Student: The target is the potassium binding protein Kbp, from Enterobacteriaceae: MGNIAGISSVDDQVKTTTPAAESQFYTVKSGDTLSAISKQVYGNANLYNKIFEANKPMLKSPEKIYPGQVLRIPEE

The starting antibody Fv, numbered sequentially along each chain, is: VH: QVQLQESGAGLVKPSETLSLTCGVAGGSGGIVIDSWIRQPPGKGLEWIGEIDDDGDTNYNPSLKSRVTISVDTSKSQFSLKLSSVTAADTAVYYCARQEEHKKHLITFVYWGQGTLVTVSS VL: DIQMTQSPSILSASVGDRVTITCRASQSISYSLAWYQQKPGKAPTLVIYDASTLQSGVPSRFSGTESGTEFTLTISSLQPDDFATYYCQQYYNQPFTFGQGTKLEIK

Predicted structure:
Amino acid sequence: MGNIAGISSVDDQVKTTTPAAESQFYTVKSGDTLSAISKQVYGNANLYNKIFEANKPMLKSPEKIYPGQVLRIPEE
Amino acid sequence: QVQLQESGAGLVKPSETLSLTCGVAGGSGGIVIDSWIRQPPGKGLEWIGEIDDDGDTNYNPSLKSRVTISVDTSKSQFSLKLSSVTAADTAVYYCARQEEHKKHLITFVYWGQGTLVTVSS
Amino acid sequence: DIQMTQSPSILSASVGDRVTITCRASQSISYSLAWYQQKPGKAPTLVIYDASTLQSGVPSRFSGTESGTEFTLTISSLQPDDFATYYCQQYYNQPFTFGQGTKLEIK
């Protein structure tokens, strides 16, 4: 789940009438793939595109992930 | 390098259970997800569901009340059971495998040859 | 469910022609689209994945493009081996869904 217009992203501490879900984050480790991360965080490797779309434009393509990157993990 | 082959009865009576097995030869060390896909004669393709190495399944909502997919890793096989069949379930049934390319799963790279299952009284 | 609308249903063409087949998704699917070729009595074979990447062993006359929710398969110079039925398929979200197919026939 991404941000709702008008309310900020990861630093928002204020509850609003628009759902502002807390973001889950994952730090990329050596050897990770987006599909493997998807399996770990969703239990389903086929949901990796949700992670990719939530982290554009930092991620240019699914294979271009690097150890130390912090990925926002949207809700399923 | 990977080969998939469907087997099972080609004729099933209405209200009974369609049961198929896919044998798998060859493989990779990466993420493996296997699916059943069907195609009624002269028509398009419908994804039935999938199973991964951990035995976790995801089913097409249109079929999920009637579908069970399971894996037997000791035999390198996975299976489909579709209960309460009707003539609408007559189709060629394929097993297929997803493969990881460039650090993400892409869609069905490997397919079995397909097996026709006819539902007839 | 994401609907994939494929057009045309039937395409008649001659060897050497440039042909295009179109697939439209009912919502954004990013680049998670594949094209398959299927000949009678055979399983589908993967031609293009990730909207525009050729599968290994596929001739370079095949190409794929994306614009928004519209995806196009192009064969730049049609060969006898290319007459088949073509399906698009999205793998952005489950259930995975296929277009209804385009039968490419010899004129």

Where do they meet?

Tutor: On a patch of helices and loops. Heavy-chain CDR-H2 aspartates pair with target K39, heavy-chain E50 and Q98 hydrogen-bond to target N46, and CDR-H3 also reaches target T33, Y48 and E63. Light-chain CDR-L1 meets target N49, E53 and P62. All structures and outcomes here come from computation, not experiment.

Student: What happens with heavy-chain N58→G and K102→L, plus light-chain S30→D and Y91→S?

Tutor: Predicted binding is greatly reduced. Light-chain S30 hydrogen-bonds to target E53, so aspartate might be repelled there, but the variant has no reliable placement to show which swap matters.

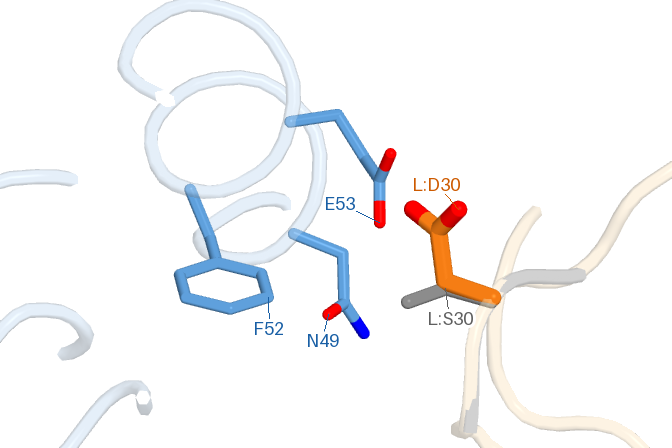
Light-chain S30→D, overlaid on the parent's pose, near target N49, F52 and E53 (old side chain gray, new orange, target blue). In every panel, a dashed line is a polar contact in that particular model; the text goes by what most predictions agree on, which may be fewer bonds.

Student: And heavy-chain N58→F, Q98→V and K103→Y, with light-chain Y31→R?

Tutor: That ranks lower. Heavy-chain 98 loses its hydrogen bond to target N46, heavy-chain 103 its backbone bond to target L34, and light-chain 31 its contact with target F52. New packing of heavy-chain F58 against target N44 apparently cannot compensate.

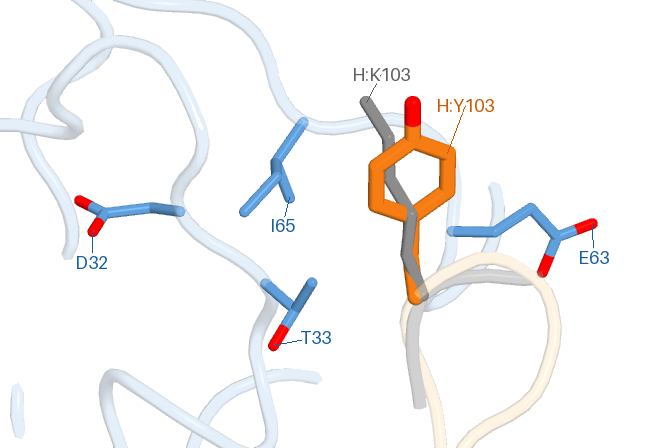
Heavy-chain K103→Y beside target T33 and E63.

Student: What about heavy-chain K103→R with light-chain Y31→N and S32→D?

Tutor: Computed binding goes down sharply. The arginine bonds to the backbone of target D32 and E63, and the aspartate to target Y48 and N49. Losing the tyrosine ring against target F52 and P62 may outweigh those bonds.

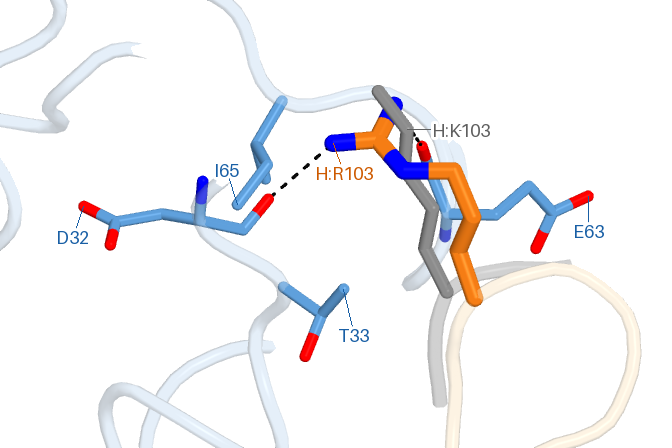
Heavy-chain K103→R near target D32, T33 and E63.

Student: Heavy-chain I33→V alone?

Tutor: It is expected to help, and this design becomes the parent. Either side chain at this CDR-H1 position only grazes target A45 and N46. Elsewhere, heavy-chain D54 gains packing against target K39 while light-chain S30 leaves target E53, so the contacts offer no clear explanation.

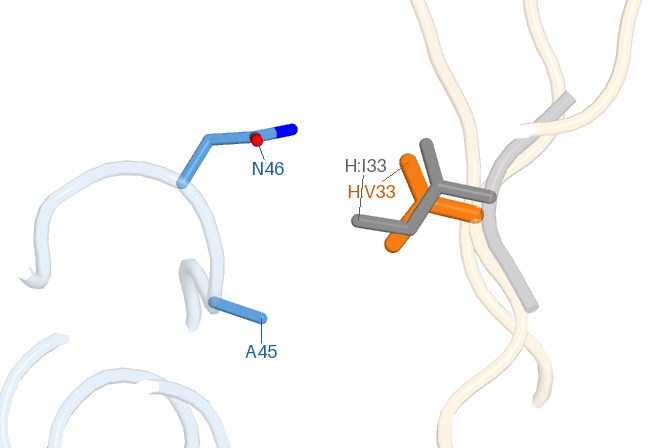
Heavy-chain I33→V beside target A45 and N46.

Student: How do heavy-chain D54→W and Q98→Y fare with light-chain Y31→V and Q94→T?

Tutor: They rank far lower. A salt bridge to target K39, hydrogen bonds to target N46 and N44, and the tyrosine's contact with target P62 disappear. The new rings rest against the target, but probably substitute poorly for polar partners.

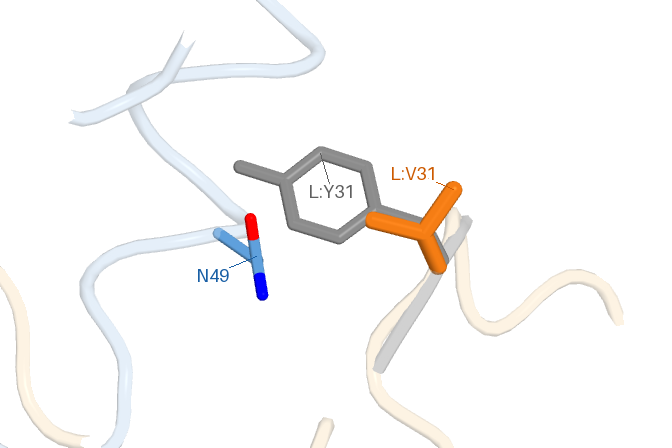
Light-chain Y31→V near target N49, with the parent overlaid on the variant's pose.

Student: And heavy-chain Q98→V by itself?

Tutor: It is expected to hurt badly. Valine's side chain cannot hydrogen-bond to target N46, and no dependable complex emerges. That bond seems important, although the round two variant keeps a pose without it.

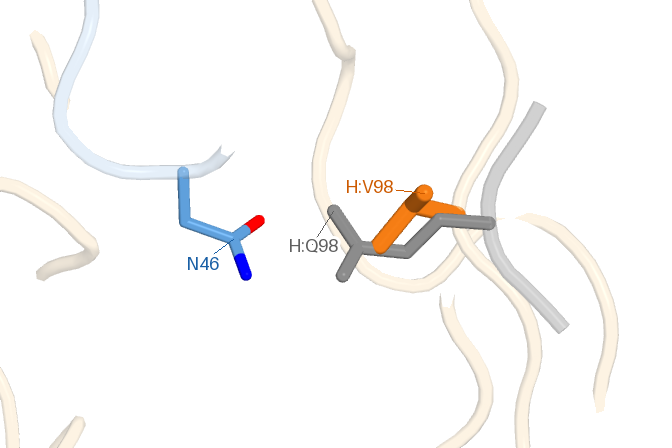
Heavy-chain Q98→V beside target N46.

Student: What of heavy-chain Q98→T, K102→Y, K103→T and H104→T, all in CDR-H3?

Tutor: Predicted binding is much reduced, and the pose is uncertain. Threonine may be too short to replace the glutamine at target N46, the lysine along target T33 and E63, or the histidine against target Y48 and P62.

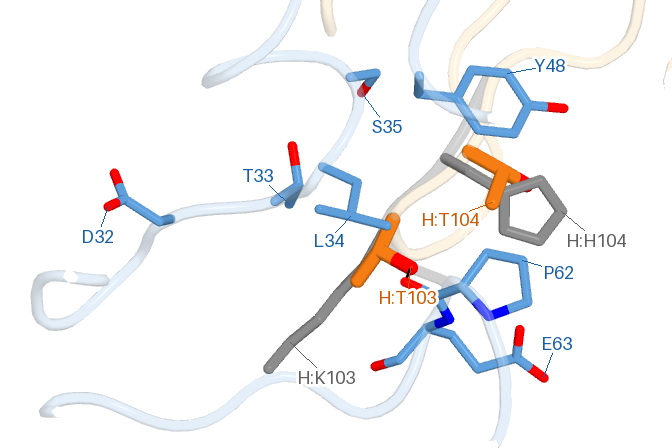
Heavy-chain K103→T and H104→T near target T33, Y48, P62 and E63.

Student: Heavy-chain D52→T, Q98→H and L105→V, with light-chain S32→L?

Tutor: This round ranks far below the parent, with no trustworthy structure. The swaps remove a charge facing target K39 and a hydroxyl bonded to target N49, and alter the packing around target N46. Any could be responsible.

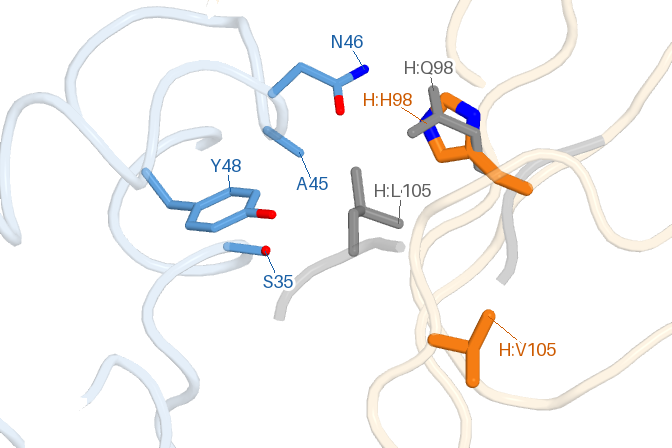
Heavy-chain L105→V and Q98→H, overlaid on the parent's pose, near target S35, A45, N46 and Y48.

Student: What about heavy-chain N58→A, K102→R, K103→R and L105→P?

Tutor: Computed binding goes down. Proline lacks a backbone NH, which may explain the lost bond to target S35. Leucine's packing against target A45 and N46 goes too, and heavy-chain E100 shifts from target T33 to S35.

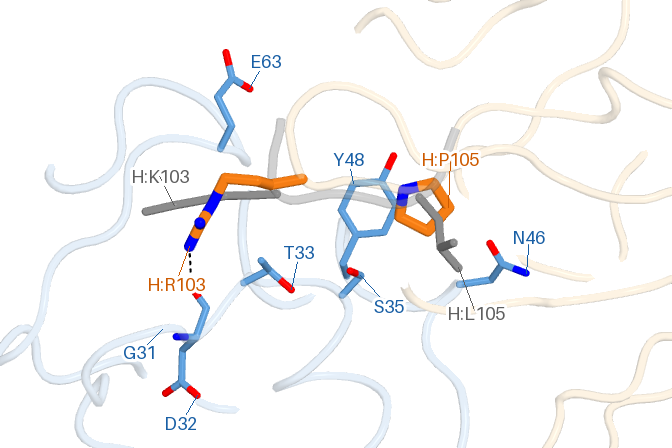
Heavy-chain K103→R and L105→P near target D32, T33, S35 and Y48.

Student: And heavy-chain I31→V, H101→R, K102→R and K103→R?

Tutor: Predicted binding is improved, giving a new parent. Heavy-chain R102 forms a salt bridge with target E63, which lysine only brushes. Heavy-chain R103 bonds to the backbone of target D32 and E63 instead of L34 and I65. Heavy-chain V31 keeps only target A36, and heavy-chain R101 has no lasting contact. Arginine plausibly suits this acidic loop, though rounds three and nine show it is no guarantee.

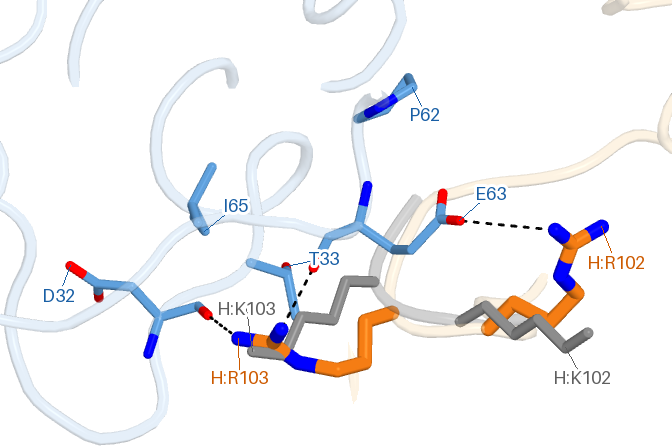
Heavy-chain K102→R and K103→R beside target D32 and E63.

Student: Heavy-chain E50→L with light-chain Y91→S?

Tutor: The pair is expected to hurt greatly. Leucine forfeits glutamate's hydrogen bond to target N46, the likelier cause, since light-chain 91 only skims the target either way.

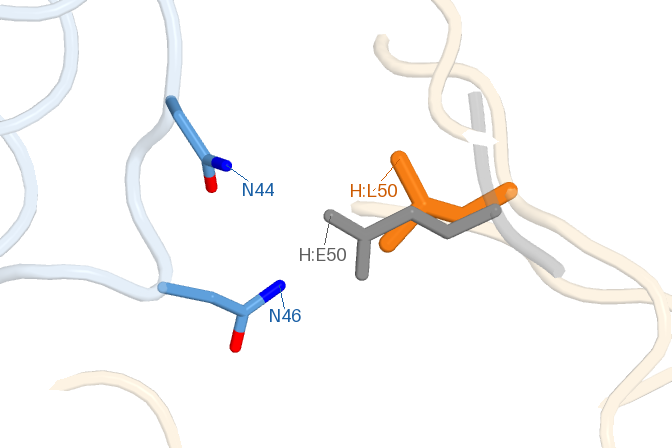
Heavy-chain E50→L near target N44 and N46.

Student: What does light-chain F96→Y do?

Tutor: Computed binding goes down steeply. This CDR-L3 ring still lies against target N46 and even adds a hydrogen bond, but light-chain Q94 loses its bond to target N44. The hydroxyl may disturb an already satisfied polar network.

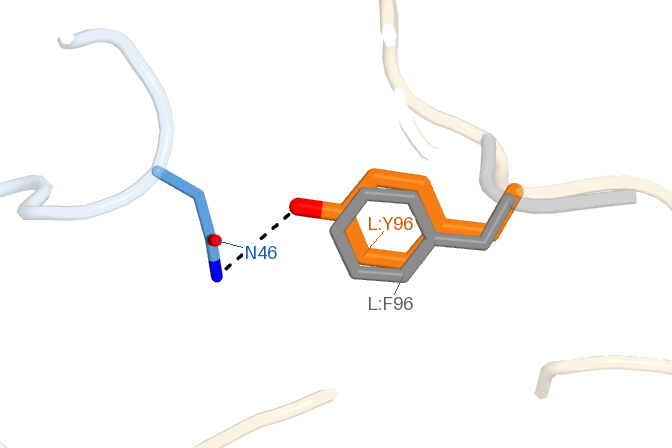
Light-chain F96→Y beside target N46.

Student: And heavy-chain R102→K with light-chain S32→T and Q94→H?

Tutor: They rank much lower. The salt bridge to target E63 and the hydrogen bond to target N49 become simple packing, and the bond to target N44 vanishes. Even similar side chains seem to miss the required geometry.

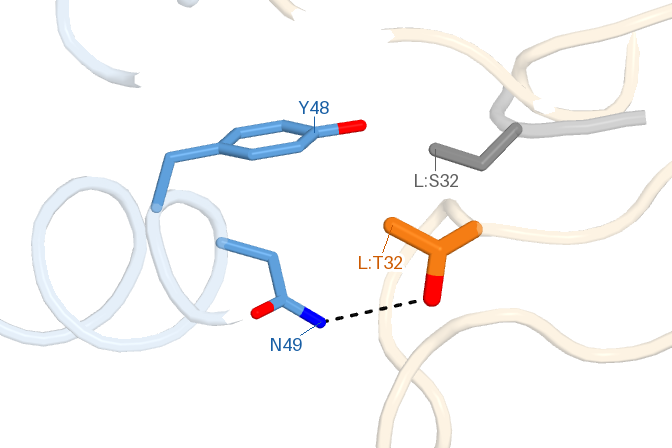
Light-chain S32→T near target Y48 and N49.

Student: Heavy-chain N58→A with light-chain T53→I?

Tutor: This ranks higher and is carried forward. Heavy-chain 58 still just brushes target N44, and light-chain 53, in CDR-L2, stays off the target. The effect may be indirect, as neighbouring residues gain packing against target G43, N46 and E53.

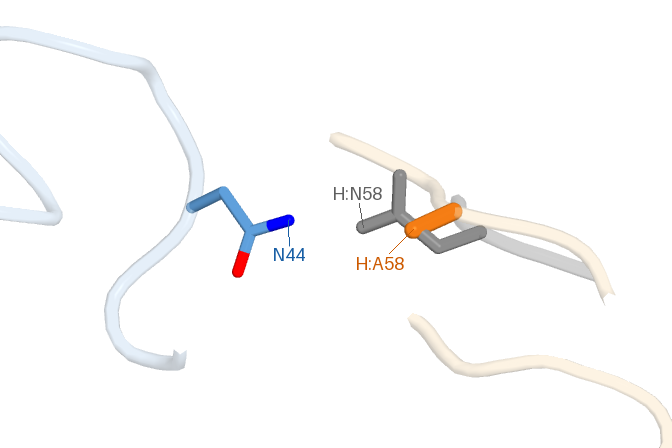
Heavy-chain N58→A beside target N44.

Student: What about reverting with heavy-chain V31→I?

Tutor: Predicted binding is essentially unchanged, so the parent keeps valine. Isoleucine reaches target S35 as well as A36, to no evident benefit.

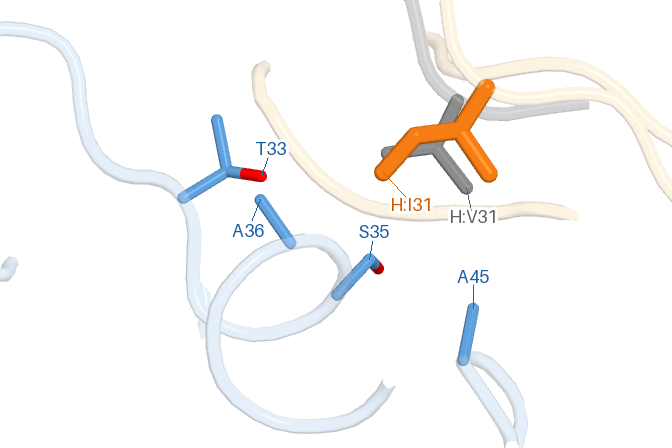
Heavy-chain V31→I near target S35 and A36.

Student: And heavy-chain D54→E and T107→G, with light-chain N93→D?

Tutor: Computed binding goes up, and all are kept. Heavy-chain 54 trades its salt bridge with target K39 for packing, and heavy-chain 107 remains out of contact. Light-chain D93 edges up to target L47 and K50, perhaps attracted by the lysine, but no single swap can be credited.

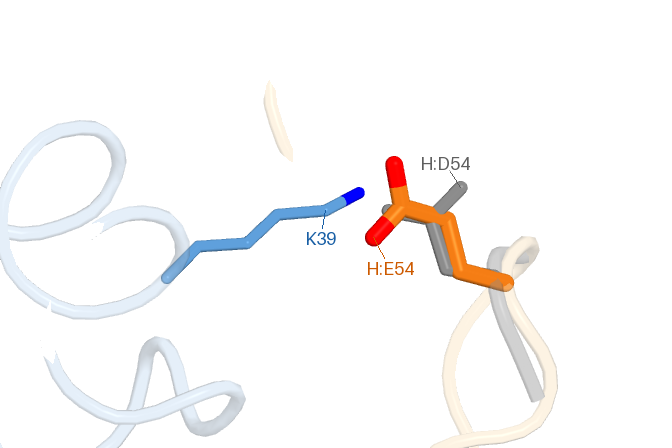
Heavy-chain D54→E beside target K39.

Student: Which design ranks highest overall?

Tutor: That one, far above the start. It carries heavy-chain I31→V, I33→V, D54→E, N58→A, H101→R, K102→R, K103→R and T107→G, plus light-chain T53→I and N93→D, and its interface is confidently predicted: VH: QVQLQESGAGLVKPSETLSLTCGVAGGSGGVVVDSWIRQPPGKGLEWIGEIDDEGDTAYNPSLKSRVTISVDTSKSQFSLKLSSVTAADTAVYYCARQEERRRHLIGFVYWGQGTLVTVSS VL: DIQMTQSPSILSASVGDRVTITCRASQSISYSLAWYQQKPGKAPTLVIYDASILQSGVPSRFSGTESGTEFTLTISSLQPDDFATYYCQQYYDQPFTFGQGTKLEIK

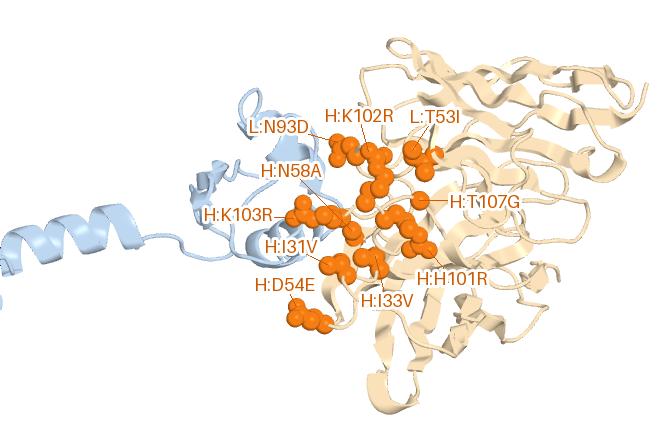
The final complex, with the target pale blue, the binder pale orange and changed side chains as orange spheres.

Student: So what does this target want?

Tutor: The predictions favor a precise setting for target N46: hydrogen bonds from heavy-chain E50 and Q98, with nonpolar packing from heavy-chain L105 and light-chain F96. They favor complementary charges, with heavy-chain R102 and R103 at the target's D32 and E63, and an acidic CDR-H2 at target K39, where heavy-chain D53 ends up making the salt bridge. They also favor keeping light-chain Y31's ring on target P62, and light-chain S32 and Q94 as polar partners for target N49 and N44.

Heavy-chain 31 accepts valine or isoleucine. Avoid valine at heavy-chain 98 and tyrosine at light-chain 96, each predicted to hurt alone. Less certainly, avoid proline at heavy-chain 105 and trading polar bonds for bulk.